The binder covers a surface of helices and loops on an HTH-type (helix-turn-helix) transcriptional regulator from Eubacteriales, where hydrophobic side chains lie among polar and charged ones. All structures and binding effects described here are predictions, and none is a measurement.

The target, possibly one domain of the full protein: MNNLKELRTERNLKQKDVALKVGITTSYYGMIESGTRVPSLAIAIKLSKCFGVSIEKIFLNTNTTRCCLKERS

The starting design, a 90-residue minibinder: SARRLRRQIRRLIRNNRNIRKLMRQAEAVLNGGPPTEADEAEEPAEPEPTPAERAEIRRRAGKFYRKLKRQYRQNEREIKRLRKLLKKLQ

Modelled complex:
């Protein structure tokens, strides 16, 4: 599980908007967001830059530990 | 309670499955392999990294692997803790 859906929806972005910014298909982005597929390190870094948050906050979500303490911007 | 604890355990297990996949990607890059190993070539959706991106990936792969492994171990400890709490509720 990851935080991509929350990060995207908080910013009022569609999946196609994020996919376009990162340079992948919307279908592939959707699979990454759902947790069906994991991205390469290259795409993970691009997603980090897109949302302005660390890769760890995106992909290392424990619900009880880190994601709730950081600001959203 | 027990229902909430079980849900949290399943979420941690799923997160660790994804962490293990990312660890394999980082390890492959460190061993000189291409970063496409994680997907088993099922969907060719990723663009080729630029030379600058490849250098950044290689430089960060080791550090990222260590962060992933650390989080994986933390999640395993949390799963054990939650399972003990679950037993106390039964």
């Amino acid at each position: 599980m990851n935080n991509l859906k929350e990060l995207r929806t908080e910013r009022n972005l569609k999946q196609k908007d994020v996919a376009l910014k990162v340079g992948i298909t919307t279908s592939y982005y959707g699979m990454i967001e759902s947790g069906t597929r994991v991205p390469s390190l290259a795409i993970a870094i691009k997603l980090s830059k897109c949302f302005g948050v660390s890769i760890e906050k995106i992909f290392l979500n424990t619900n009880t530990t880190r994601c709730c303490l950081k600001e959203r911007s | 309670s027990a229902r909430r604890l079980r849900r949290q355990i399943r979420r941690l297990i799923r997160n660790n499955r994804n962490i293990r996949k990312l660890m394999r990607q980082a390890e492959a890059v460190l061993n000189g392999g291409p970063p496409t190993e994680a997907d088993e070539a099922e969907e060719p959706a990723e663009p080729e990294p630029t030379p600058a991106e490849r250098a950044e990936i290689r430089r960060r792969a080791g550090k990222f692997y260590r962060k992933l492994k650390r989080q994986y171990r933390q999640n395993e400890r949390e799963i054990k803790r939650l399972r003990k709490l679950l037993k106390k509720l039964q």

The binder meets the target with two helices and the long loop between them. Each step makes a mutation in the current lead, the best design so far, beginning with the starting design.

Note on E42L: predicted binding goes down. Glu42, in the binder's loop, only grazes the target's Arg37, as does leucine. Losing a negative charge near an arginine may be the cost. The binder's Gln25 gains a hydrogen bond to the backbone of target Leu41, but the mutation is dropped.

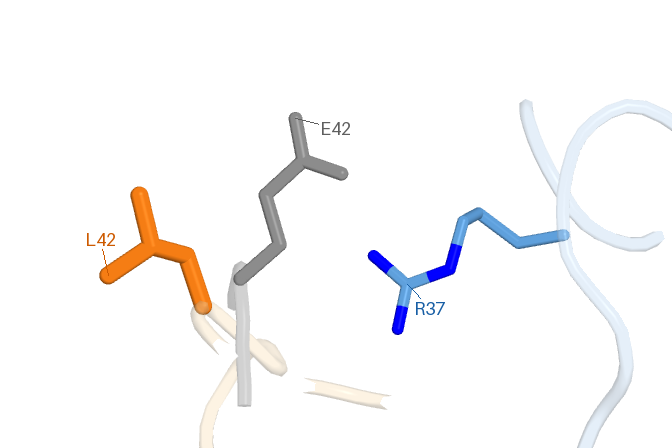
E42L near target Arg37, with the old side chain gray, the new one orange and target residues blue. Each close-up shows one of several predicted models, with close polar atoms joined by dashes; some don't hold up in repeat predictions, and the text doesn't count them.

When introduced into this binder, Q71L is predicted to impair binding severely. Gln71, in helix 2, rests against the target's Leu60. Leucine might seem a natural partner there, yet the variant has no reliable modelled placement. The glutamine's polar amide may matter, and it stays.

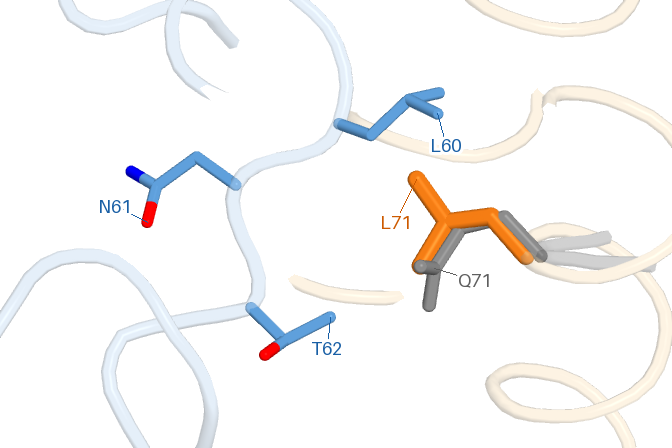
Q71L overlaid on the earlier design's pose, with target Leu60, Asn61 and Thr62.

Next to the current lead, the L68K variant is expected to bind far worse. The binder's Leu68 lies against the same target Leu60, and with lysine the complex cannot be modelled confidently. A charge probably fits poorly in this hydrophobic contact.

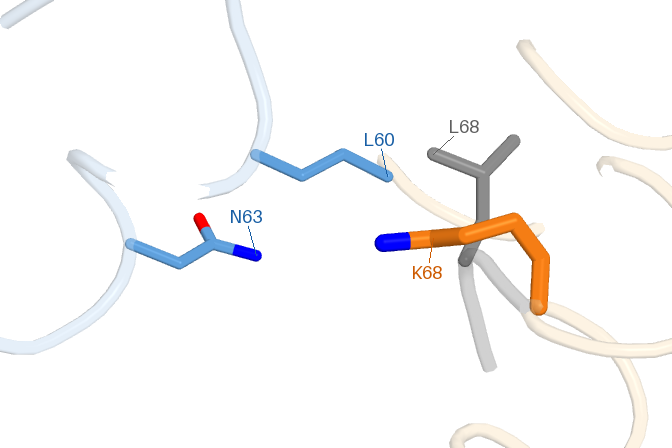
L68K with target Leu60 and Asn63.

Note on P49T: computed binding falls. Pro49, in the binder's loop, has no lasting target contact, while threonine brushes the target's Ala42 and Lys46. New contacts also form elsewhere, including a salt bridge from binder Glu43 to target Arg37. Proline restricts the backbone, so its value may lie in shaping the loop.

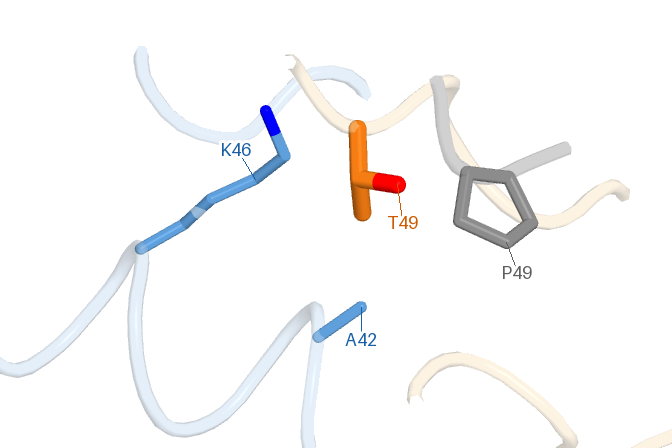
P49T with target Ala42 and Lys46.

When introduced into this binder, E46D weakens predicted binding. Glu46, in the loop, hydrogen-bonds to the target's Ser40 and leans on its Ile43. Aspartate, one methylene shorter, does both too, so the contacts leave the loss unexplained. The starting design remains the current lead.

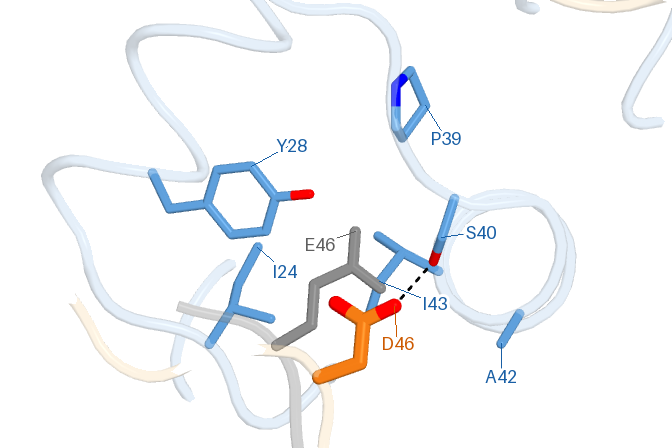
E46D with target residues including Tyr28, Ser40 and Ile43.

Next to the current lead, the K67S variant is predicted to bind better. Lys67, in helix 2, lies against the target's Glu56, whereas the small serine only skims that residue and Leu60. Removing a long side chain may let the helix settle more comfortably. The binder's Gln25 also engages target Ser40 and the Leu41 backbone, but that backbone bond appears in losing variants too and cannot alone explain the gain. K67S is carried forward.

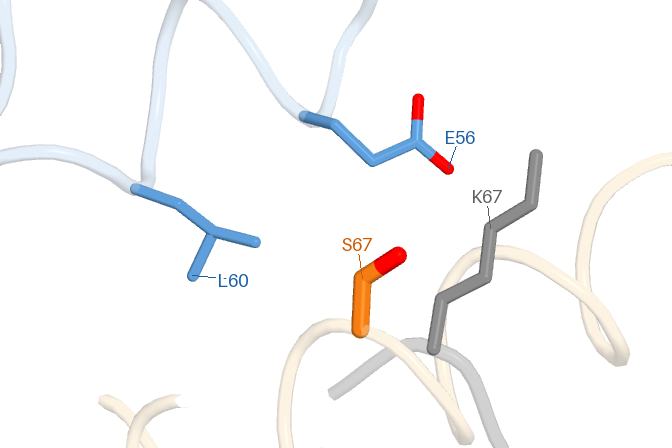
K67S with target Glu56 and Leu60.

Note on I57L: predicted binding drops sharply. Ile57, in helix 2, sits against the target's Leu41, Ala42 and Ile45, and leucine keeps the same partners. Elsewhere, binder Glu40 loses its salt bridge to target Arg37. The two side chains are isomers that branch at different carbons, so this patch may be sensitive to exact shape.

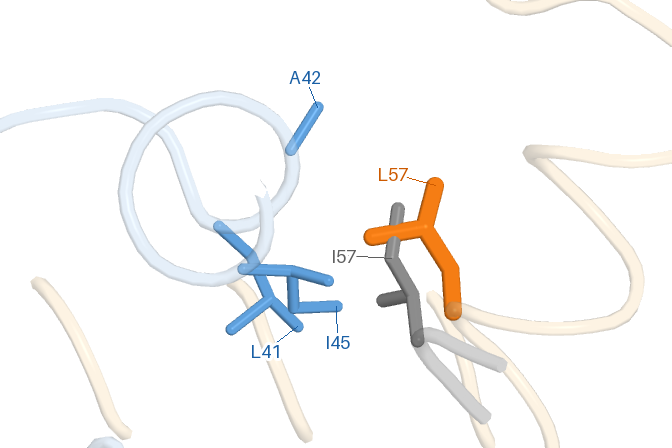
I57L with target Leu41, Ala42 and Ile45.

When introduced into this binder, A61R greatly impairs computed binding. Ala61, in helix 2, just reaches the target's Leu41. With arginine, no dependable arrangement of the complex emerges. Bulk, charge or both could be responsible beside this hydrophobic residue.

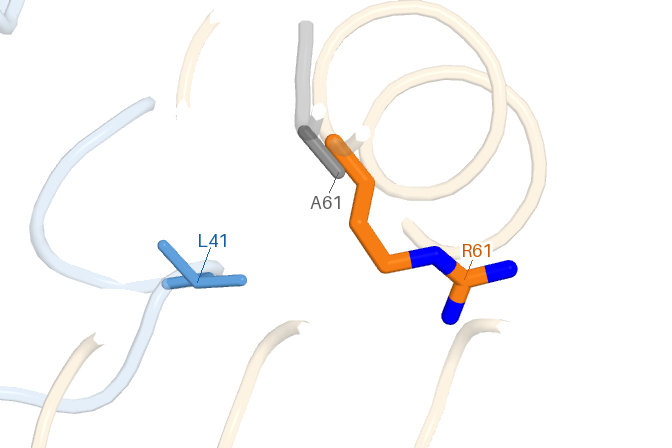
A61R with target Leu41.

Next to the current lead, the E40V variant is expected to bind about equally well. Glu40, in the loop, lies along the target's Arg37 and forms a salt bridge with it, while valine keeps only a glancing contact. The bridge seems dispensable, perhaps because water competes for both charges. With no gain, the mutation is not kept.

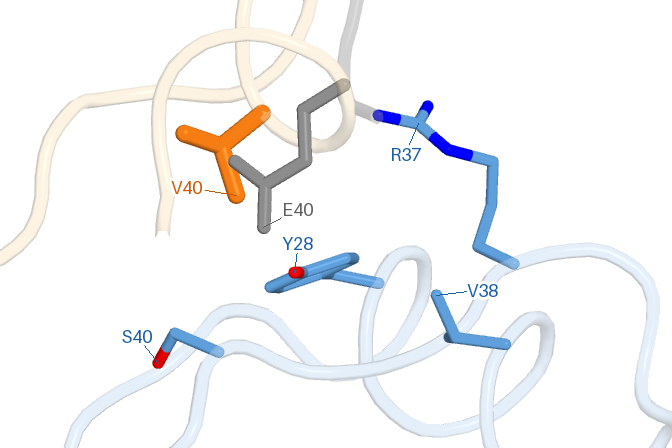
E40V with target Tyr28, Arg37, Val38 and Ser40.

Note on A61L: modelled binding goes down steeply. Leucine is uncharged, and it makes no more than the faint contact that alanine has with the target's Leu41. Since arginine also fares badly here, size is the likelier problem. A residue with little target contact can still have no room to grow.

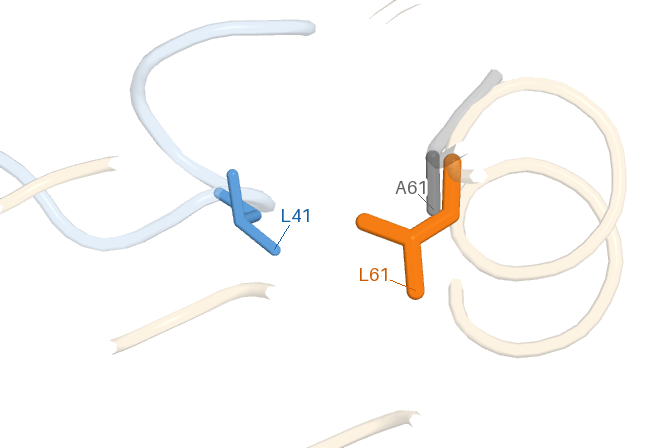
A61L with target Leu41.

When introduced into this binder, E46Y is predicted to impair binding. In the current lead, Glu46 hydrogen-bonds to the target's Tyr28 and Ser40 and lies against Tyr28 and Ile43. Tyrosine rests on target Ile24 and Ile43 but forms neither bond, and the salt bridge from binder Glu40 also goes. Together with E46D, this suggests that the site suits a carboxylate with glutamate's reach.

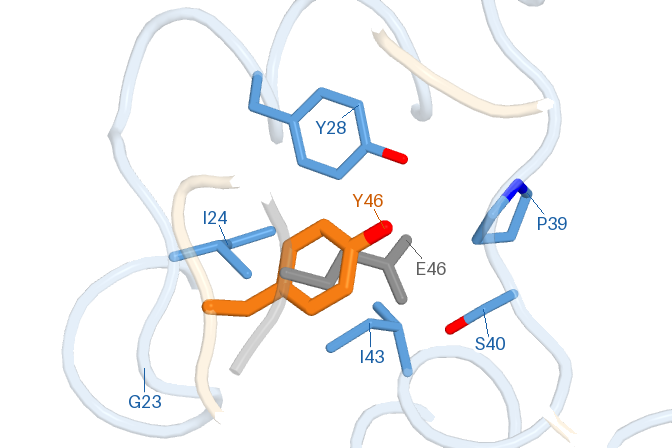
E46Y with target residues including Ile24, Tyr28, Ser40 and Ile43.

Next to the current lead, the E40Y variant binds worse in the prediction. Tyrosine leaves the target's Arg37 for its Tyr28 and Ser40, hydrogen-bonding to the serine's side chain and backbone. Valine shows that the salt bridge can be spared, so the ring may instead be intruding where binder Glu46 already sits. New hydrogen bonds do not guarantee a better design.

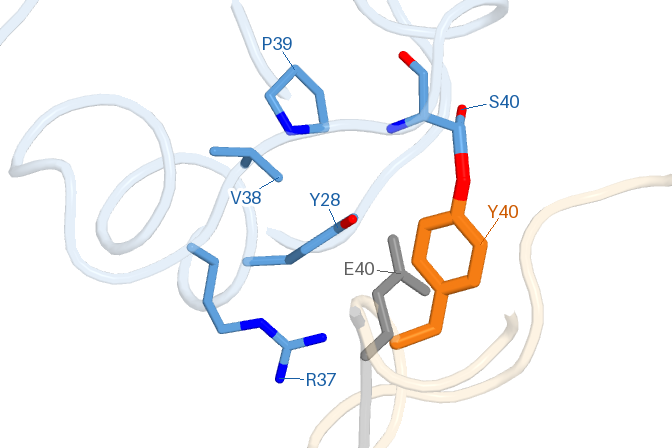
E40Y with target residues including Tyr28, Arg37 and Ser40.

Note on L22I: expected binding plunges. Leu22, in helix 1, nestles against the target's Val38, and the isoleucine variant cannot be placed with confidence. Branching next to the backbone may spoil the fit or the helix. As at binder position 57, the two isomers are not interchangeable.

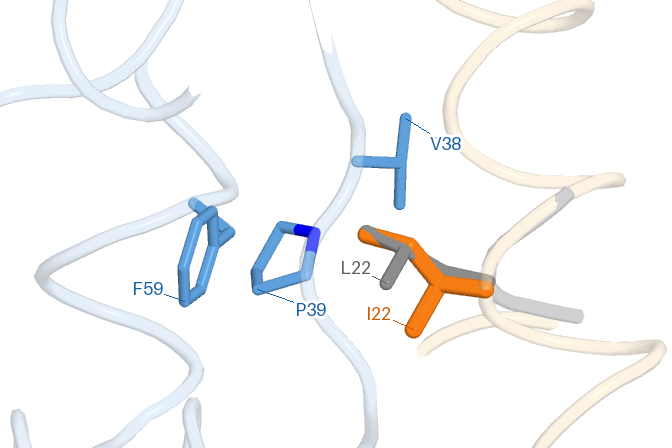
L22I with target Val38, Pro39 and Phe59.

When introduced into this binder, F64A sharply reduces predicted binding. Phe64, in helix 2, spreads across the target's Leu41, Ile55 and Glu56, whereas alanine retains only a light touch on Ile55. The binder shifts, gaining some contacts but losing the Gln25 hydrogen bond to the backbone of target Pro39 and the Glu40 salt bridge. The ring appears to anchor the interface.

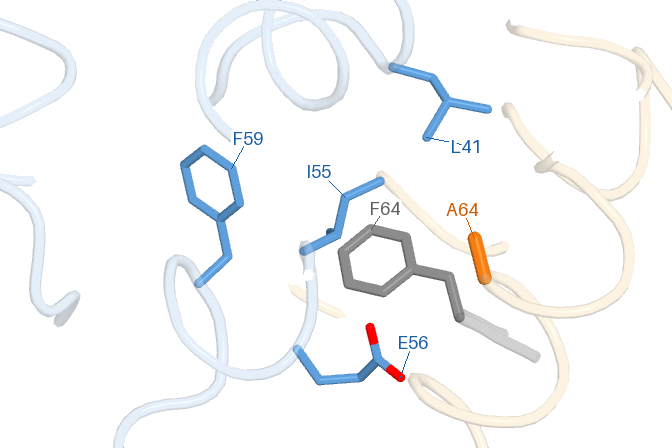
F64A with target Leu41, Ile55, Glu56 and Phe59.

Next to the current lead, the R11Y variant is computed to bind better. Arg11, in helix 1, makes only marginal contact with the target's Thr64. Tyrosine lies against target Met1 and Thr64 and hydrogen-bonds to the Met1 backbone. A broad ring with a polar tip plausibly suits this mixed surface. The current lead now carries K67S+R11Y.

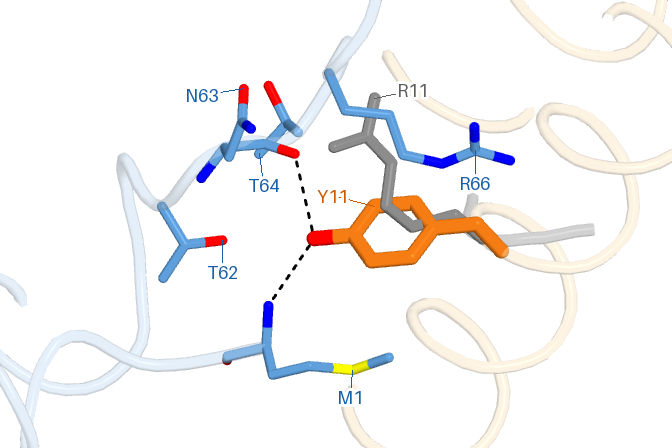
R11Y with target residues including Met1, Thr62 and Thr64.

Note on K63R: predicted binding stays about level. Lys63, in helix 2, hardly meets the target's Glu56, while arginine lies against it and forms a salt bridge. Meanwhile, binder Glu53 loses its bridge to target Lys46, and binder Glu43 replaces Glu46 in packing against target Tyr28. The changes may cancel, and lysine is retained.

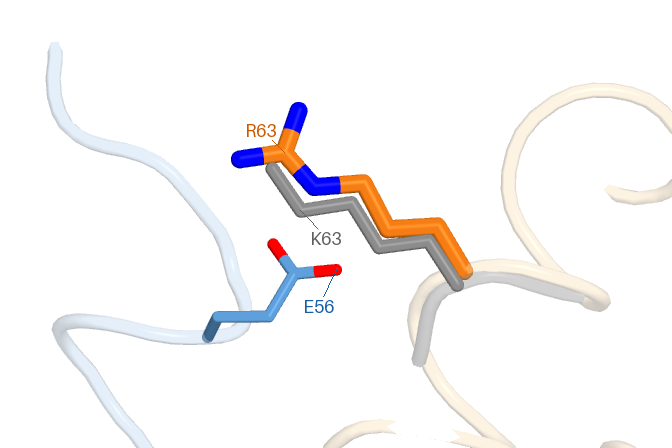
K63R with target Glu56.

When introduced into this binder, R7A has little effect on computed binding. Neither arginine nor alanine keeps a contact with the target from this helix 1 position, which fits the neutral result. Binder Asp39 comes to rest against target Arg37 without evident benefit, and the current lead is unchanged.

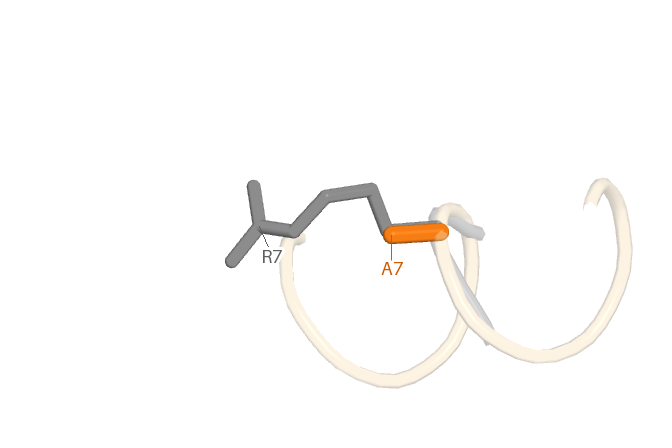
R7A with the old binder overlaid on the new pose and no target residue close enough to draw.

Next to the current lead, the N15D variant is predicted to bind better. Asn15, in helix 1, brushes the target's Met1, Thr62 and Thr64, while aspartate settles against Met1. The two side chains are similar in shape, so the negative charge may be helping, perhaps by pairing with nearby binder arginines. N15D is kept.

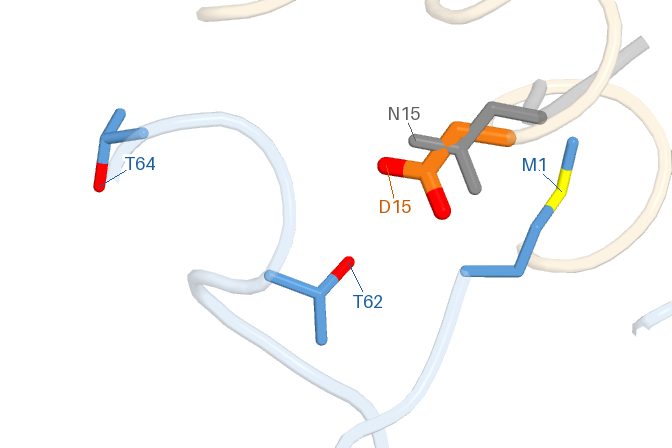
N15D with target Met1, Thr62 and Thr64.

The best design overall carries K67S+R11Y+N15D. Its predicted binding is far better than the starting design's, and its interface is modelled with confidence.

Its sequence: SARRLRRQIRYLIRDNRNIRKLMRQAEAVLNGGPPTEADEAEEPAEPEPTPAERAEIRRRAGKFYRSLKRQYRQNEREIKRLRKLLKKLQ

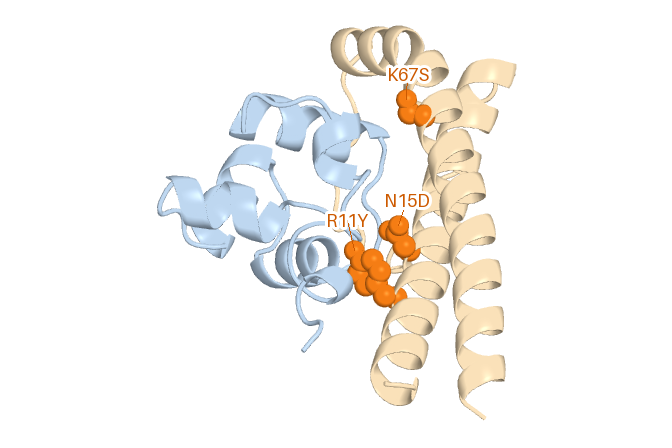
The whole final complex, with the target pale blue, the binder pale orange and side chains that differ from the start as orange spheres.

For this target, the predictions favor a closely fitted hydrophobic center. On the binder, that means leucine at 22 against target Val38 and Phe59, isoleucine at 57 against Leu41, Ala42 and Ile45, a phenylalanine ring at 64 against Leu41, Ile55 and Phe59, and leucine at 68 against Leu60. Binder position 61 does best with the small alanine.

Around that center, they favor glutamate at binder position 46 for the hydroxyls of target Tyr28 and Ser40, and glutamine at 71, which in the best design rests on target Leu60 and hydrogen-bonds to the Asn61 backbone. Tyrosine at 11 and aspartate at 15 suit the region around target Met1. Serine is preferred to lysine at binder position 67, and the loop does better keeping Glu42 and Pro49.

The predictions argue against swapping leucine and isoleucine at 22 or 57, enlarging 61, shrinking 64, placing lysine at 68 or leucine at 71, and putting tyrosine at 40 or 46. Losing the salt bridge at 40 or adding one at 63 need not change much, so shape appears to count for more here than those charge pairs.